# Changes to a nanobody against a DUF7352 domain-containing protein

The nanobody covered a surface of strands and adjoining loops on a DUF7352 domain-containing protein from a marine sediment metagenome. Every structure and outcome here came from computational prediction, and none was measured.

Target sequence: MKAVWKYPTKPDIFGHELPEGAQVVHFDMQHGEPTMWVLVDTDAPLDQRPFLVAGTGHELPVDARYIASCIDRELGLVWHLFEPLAGGH

Starting nanobody: QVQLQESGGGLEQAGDSLRLSCAASGLTFSSNLMGWFRQAPGKEREFVAYILIKRGITYYTNSVKGRFTISRDNAKNTVYLQMNSLKPEDTAVYYCARIKSFYDSSGTFDVAYWGQGTQVTVSS

This is the structural model for those sequences.
Amino acid sequence: MKAVWKYPTKPDIFGHELPEGAQVVHFDMQHGEPTMWVLVDTDAPLDQRPFLVAGTGHELPVDARYIASCIDRELGLVWHLFEPLAGGH
Amino acid sequence: QVQLQESGGGLEQAGDSLRLSCAASGLTFSSNLMGWFRQAPGKEREFVAYILIKRGITYYTNSVKGRFTISRDNAKNTVYLQMNSLKPEDTAVYYCARIKSFYDSSGTFDVAYWGQGTQVTVSS
């Protein structure tokens, strides 16, 4: 079964167990936190996926594929979501 | 049902080596994040090392870098912690863990399953 689930994000590298083949479909502020929404197959086995959130102008610690950006209009911040290419720690 | 069983703990002298094992069952091993944590008497449980099983990527707390090595054997569904150059401050109960989420910025983890623990004691 397909569904959209949401997961918290934090600056720098973080990770979650996600159903295999999961796709990030939205990244935006919710309840004052940058949050990612993920299209999942709810029956798929779990896979640990690393992600990276960086602010505008911040150096990326690893090579990563861009996913999306969101704006925190209350604080004037812009966040950028990436997936590390090499599992980057 | 997921089970994590640690083994290999014991009494060692400072400077010696010890290898811990964690046998995992009831889960798809190759897609997991596995780690070791430890708890010394009177202290909170602390992170030691993790491995992203599928990617083979490892990370260590600063106090064990260069001395400890985390590894896996996918055929045996087992994670290892090779502990070299042991110090008395490494004395703790060592726990295997399957980690659900991690956050580098805060150094925090959401652990899905814990093992029962294995005692490591290092005398000077």

With each chain numbered sequentially, CDR3 ran along target residues I13 to E17, while CDR1 and CDR2 met target residues D47 to P50. Each candidate was built on and compared with the working design, the best found up to that point.

## L to F at position 52

Binder L52 in CDR2 rested against target Q48. In simulations, the phenylalanine candidate bound about as favorably as the working design and was set aside. The ring also reached target R49 and P50, but this broader contact apparently added little.

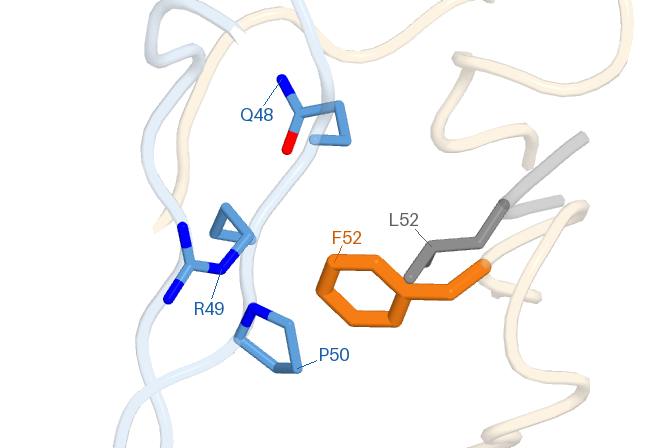
L to F at position 52, with the old side chain gray, the new one orange and target Q48, R49 and P50 blue. Dashes in these pictures mark polar contacts in a single prediction; the text follows the consensus of the predictions, so the two can differ.

## K to R at position 54 and I to V at position 57

In CDR2, K54 formed a salt bridge with target D47, and I57 grazed the target's C-terminal tail. No effect on affinity was expected, and neither change was kept. R54 bridged to both target E20 and D47, while V57 had no lasting contact. The loss of binder S31's backbone hydrogen bond with target Q48 may have offset any gain.

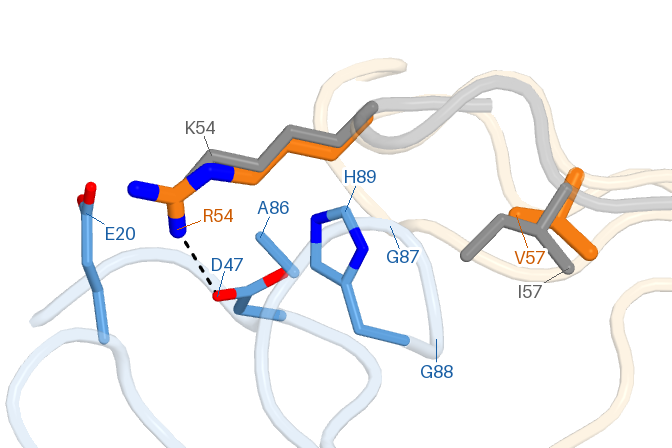
K to R at position 54 and I to V at position 57, with target E20, D47 and A86 to H89.

## R to Y at position 55 and S to T at position 101

Binder R55 lay against target P50, near the like-charged R49, and binder S101 hydrogen-bonded to target H16. The computed outcome was flat for binding, so the working design stood. Y55 spread across target P50 and P84 to A86, whereas T101 lost the hydrogen bond, suggesting a trade between the two sites.

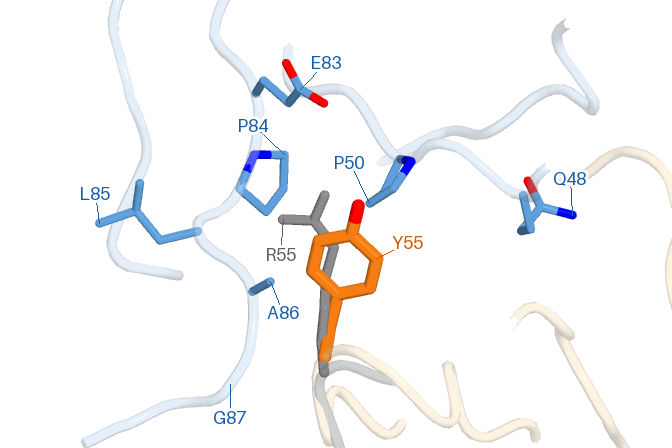
R to Y at position 55 near target P50 and P84 to A86, with the old binder laid onto the new pose.

## Y to Q at position 50 and R to W at position 98

Y50 in CDR2 brushed target H89, and R98 in CDR3 formed a salt bridge with target E17. Predicted affinity declined sharply, and the pair was dropped. No reliable binding arrangement emerged. Removing the charge opposite E17 was a plausible cause, although neither change was tested alone.

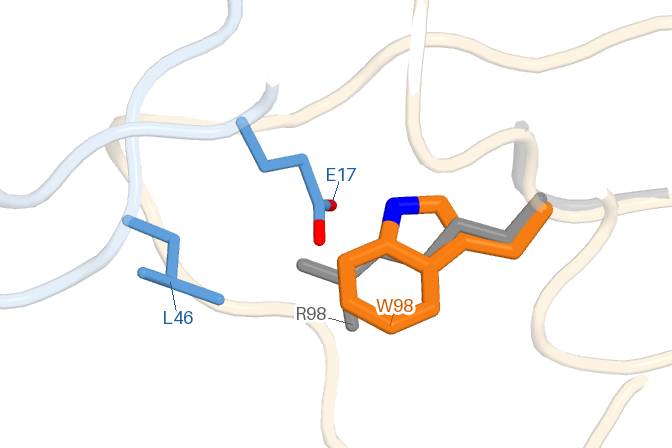
R to W at position 98 near target E17 and L46, with the candidate laid onto the earlier pose.

## M to L at position 34

M34 in CDR1 made no steady contact with the target. The model indicated improved binding, and this candidate became the working design. L34 made no steady contact either, so the contacts did not explain the gain. This position usually faces the nanobody core, where leucine might have supported the loop differently.

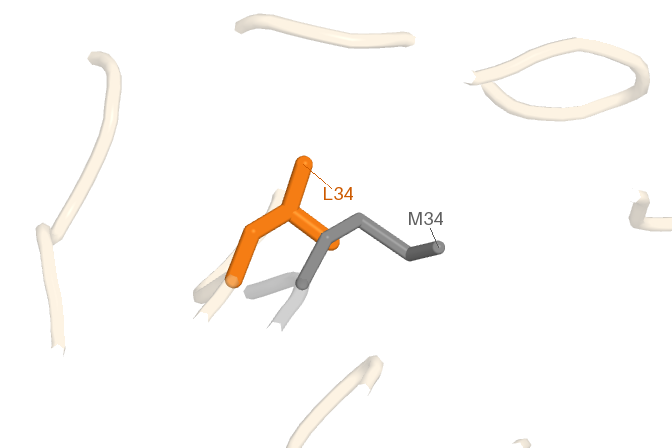
M to L at position 34, with no target residue close enough to be drawn.

## L to V at position 52 and I to W at position 57

Binder L52 now touched target Q48 and P50, and binder I57 touched target P50 and G87. Under these changes, predicted affinity went down steeply, and both were discarded. V52 kept only Q48, while W57 reached target I13, V62, P84 and the tail. Binder R55 lost its hold on target E83 and P84, so the bulky ring or the shorter valine may have shifted CDR2.

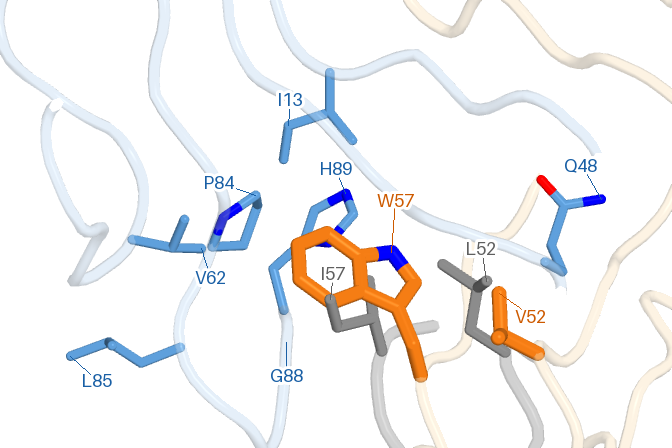
L to V at position 52 and I to W at position 57, with target I13, Q48, V62, P84 and H89.

## S to D at position 31 and S to P at position 101

S31 in CDR1 shared a backbone hydrogen bond with target Q48, and binder S101 bonded to target H16. In simulations, the candidate bound far less favorably and was rejected. It could not be placed with confidence. Aspartate may have been repelled by the acidic target surface nearby, or proline may have distorted CDR3.

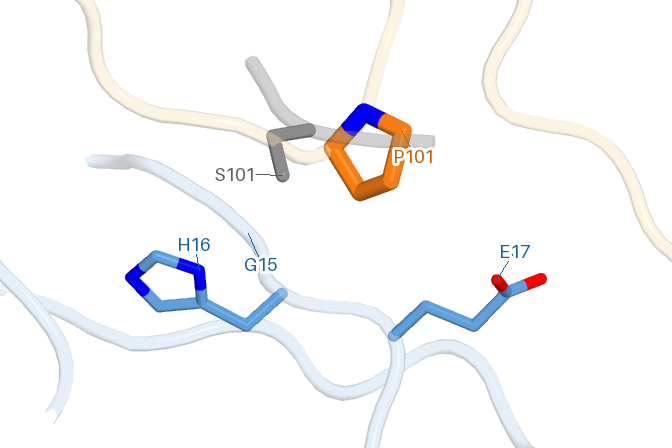
S to P at position 101, with target G15, H16 and E17.

## L to F at position 52, alongside L34

With L34 in place, binder L52 contacted target Q48 and P50. Phenylalanine was expected to leave affinity essentially unchanged, and leucine stayed. The ring added target R49, and binder Y59 and Y103 gained contacts elsewhere, yet the extra bulk again seemed merely tolerated.

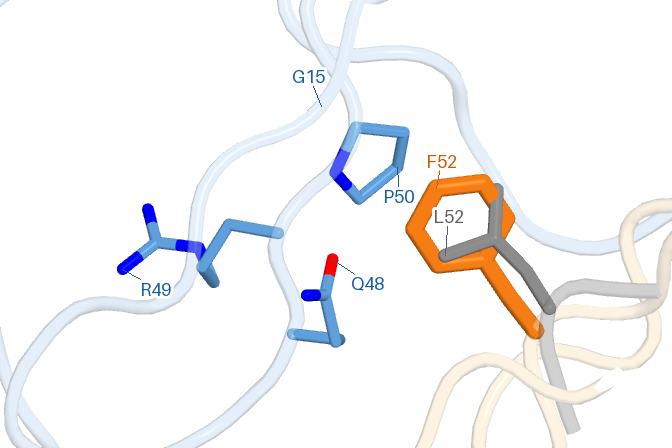
L to F at position 52, with target G15, Q48, R49 and P50.

## S to G at position 101 and F to A at position 102

Binder S101 bonded to target H16, while binder F102 nestled against target I13, F14, G15 and Q48. The computed outcome was strongly negative for binding, and the working design remained. No dependable complex was found, perhaps because alanine removed the ring's packing and glycine loosened the loop.

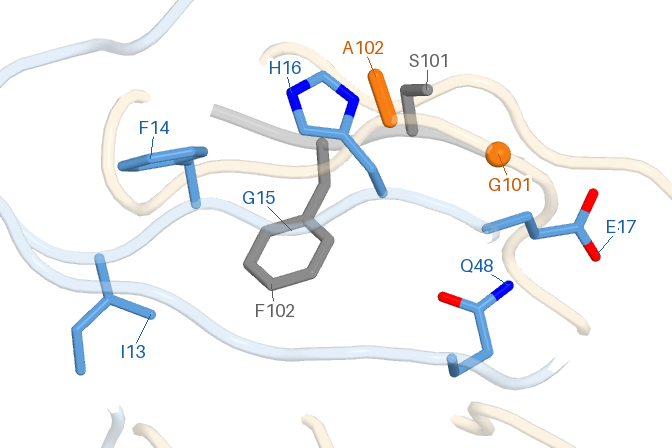
S to G at position 101 and F to A at position 102, with target I13 to E17 and Q48.

## S to R at position 31 and I to V at position 99

Binder S31 and I99 both hydrogen-bonded to target Q48 through their backbones. Predicted affinity improved, and both changes were carried forward. Those bonds persisted, and R31 added a salt bridge with target E20 and packing against P45 and D47. Binder Y103 also gained hydrogen bonds to target P8 and H16. Charge pairing was a likely contributor, though valine's share was not isolated.

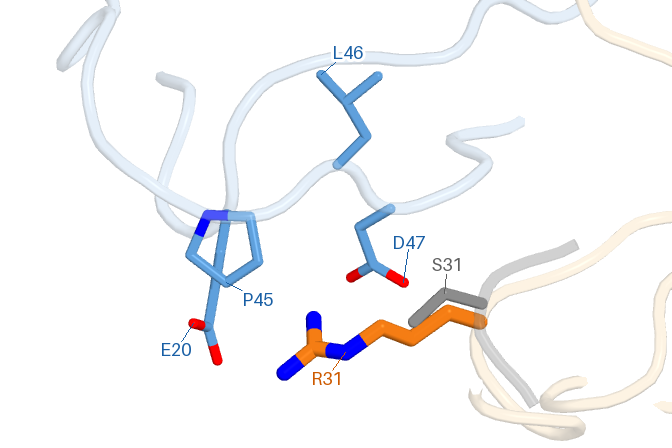
S to R at position 31, with target E20, P45, L46 and D47.

## L to T at position 33 and Y to W at position 103

L33 in CDR1 leaned on target Q48. Y103 in CDR3 lay against target T9, K10, F14 and H16, hydrogen-bonding to H16 and the P8 backbone. The model indicated essentially unaltered binding, and neither change was adopted. T33 gained a hydrogen bond to Q48, which may have balanced those lost by W103, whose ring kept most of the packing.

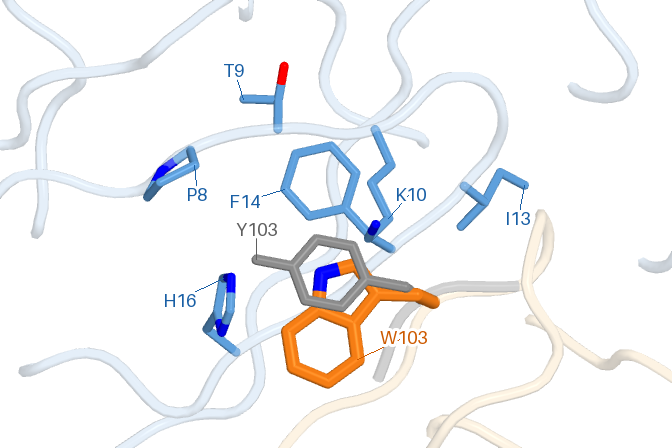
Y to W at position 103, with target P8, T9, K10, F14 and H16.

## L to I at position 52 and K to V at position 100

Binder L52 touched target Q48 and P50. K100 in CDR3 lay against target E17 and made backbone hydrogen bonds to it and to Q48. Predicted affinity went up, and the pair entered the working design. I52 kept the same partners, and V100 held E17 but lost the Q48 bond. The contacts did not explain the gain, although β-branched valine may have favored a strand-like backbone.

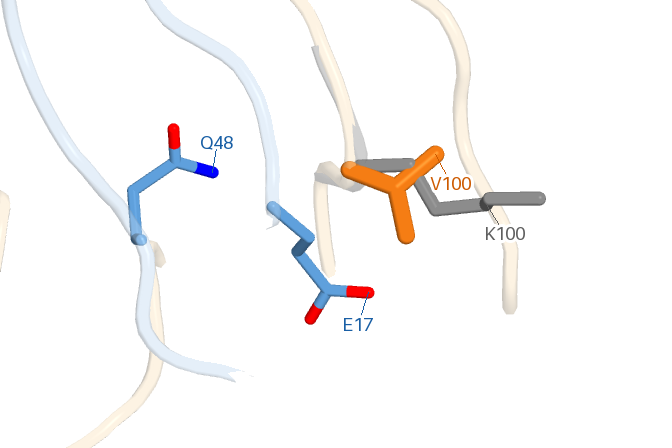
K to V at position 100, with target E17 and Q48.

## V to T at position 100

Binder V100 met target E17 through packing and backbone pairing. In simulations, the threonine candidate bound about as favorably, and valine was retained. T100 preserved both contacts and regained the backbone bond to target Q48. Its similar branched shape perhaps mattered more than its polarity.

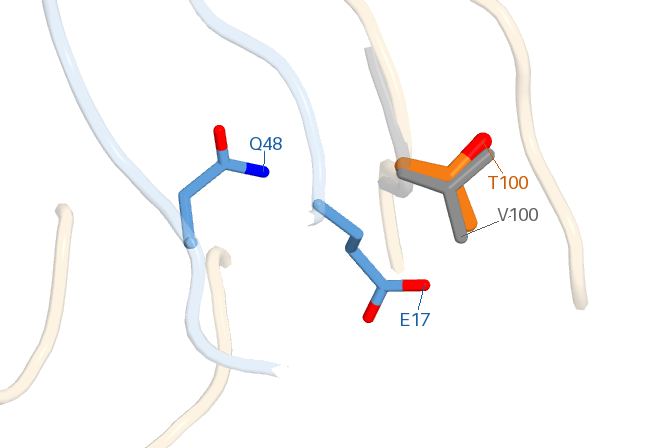
V to T at position 100, with target E17 and Q48.

## R to I at position 55 and Y to S at position 103

Binder R55, still near target R49, engaged P50 and P84 and formed a salt bridge with E83. Binder Y103 spanned target P8 to K10, F14 and H16. No effect on affinity was expected, and the pair was not kept. I55 touched target P50 and A86 and bonded to the G87 backbone, while S103 retained only K10. Relief from repulsion by R49 might have compensated for the missing ring.

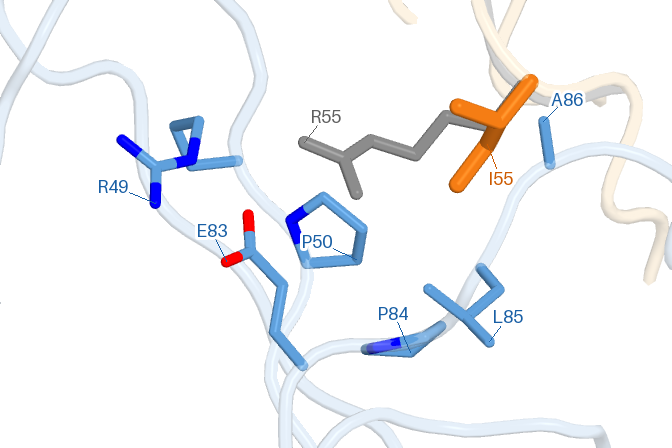
R to I at position 55, with target R49, P50 and E83 to A86.

## F to V at position 102

Binder F102 sat against target I13, F14, G15 and Q48, pairing its backbone with G15. The computed outcome was strongly negative for binding, and phenylalanine stayed. This change alone left no credible pose, suggesting that a small branched side chain could not fill the ring's place.

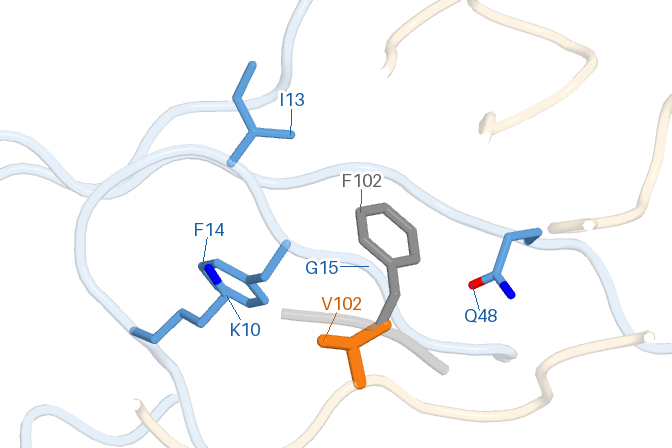
F to V at position 102, with target I13, F14, G15 and Q48.

## Y to Q at position 103

Binder Y103 covered target T9, K10, F14 and H16, with hydrogen bonds to P8 and H16. Predicted affinity declined, and tyrosine was retained. Q103 touched only F14. The lost packing and bonds probably carried a cost, one that the change at position 55 may have masked in the serine candidate.

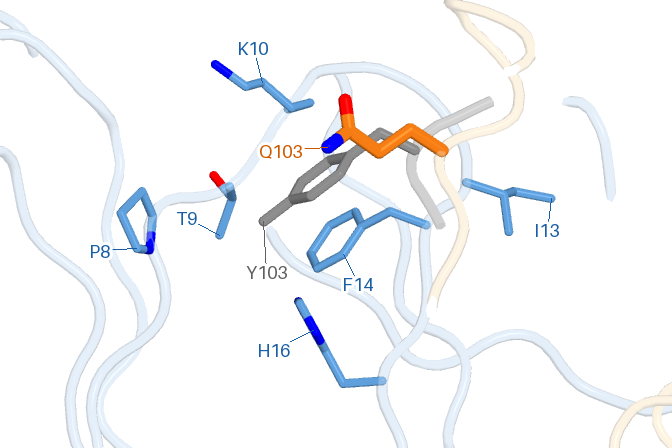
Y to Q at position 103, with target P8, T9, K10, F14 and H16.

## The resulting design and the target's preferences

The best design combined S to R at position 31, M to L at position 34, L to I at position 52, I to V at position 99 and K to V at position 100. It was predicted to bind far better than the starting nanobody, with a confidently modelled interface.

Final sequence: QVQLQESGGGLEQAGDSLRLSCAASGLTFSRNLLGWFRQAPGKEREFVAYIIIKRGITYYTNSVKGRFTISRDNAKNTVYLQMNSLKPEDTAVYYCARVVSFYDSSGTFDVAYWGQGTQVTVSS

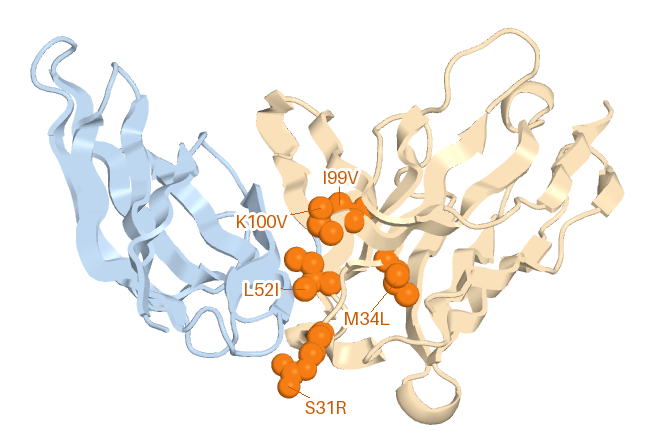
The whole final complex, with the target pale blue, the binder pale orange and the changed side chains as orange spheres.

The predictions favored a CDR3 that paired its backbone with target I13, G15 and E17. The clearest side-chain need was phenylalanine at binder position 102, supported by an aromatic ring at 103, while valine or threonine suited 100. Positive binder residues matched the acidic surface, with R31 meeting target E20 and D47, K54 meeting D47, and R98 meeting E17. Leucine was preferred at binder position 34, and isoleucine, leucine or phenylalanine at 52 covered target Q48 and P50.

The predictions argued against shrinking binder F102 or placing glutamine at 103. Less certainly, because the changes came in pairs, they disfavored aspartate at 31, proline or glycine at 101, glutamine at 50 with tryptophan at 98, and valine at 52 with tryptophan at 57. Larger CDR2 side chains reached more of the target, but no candidate carrying one improved predicted binding.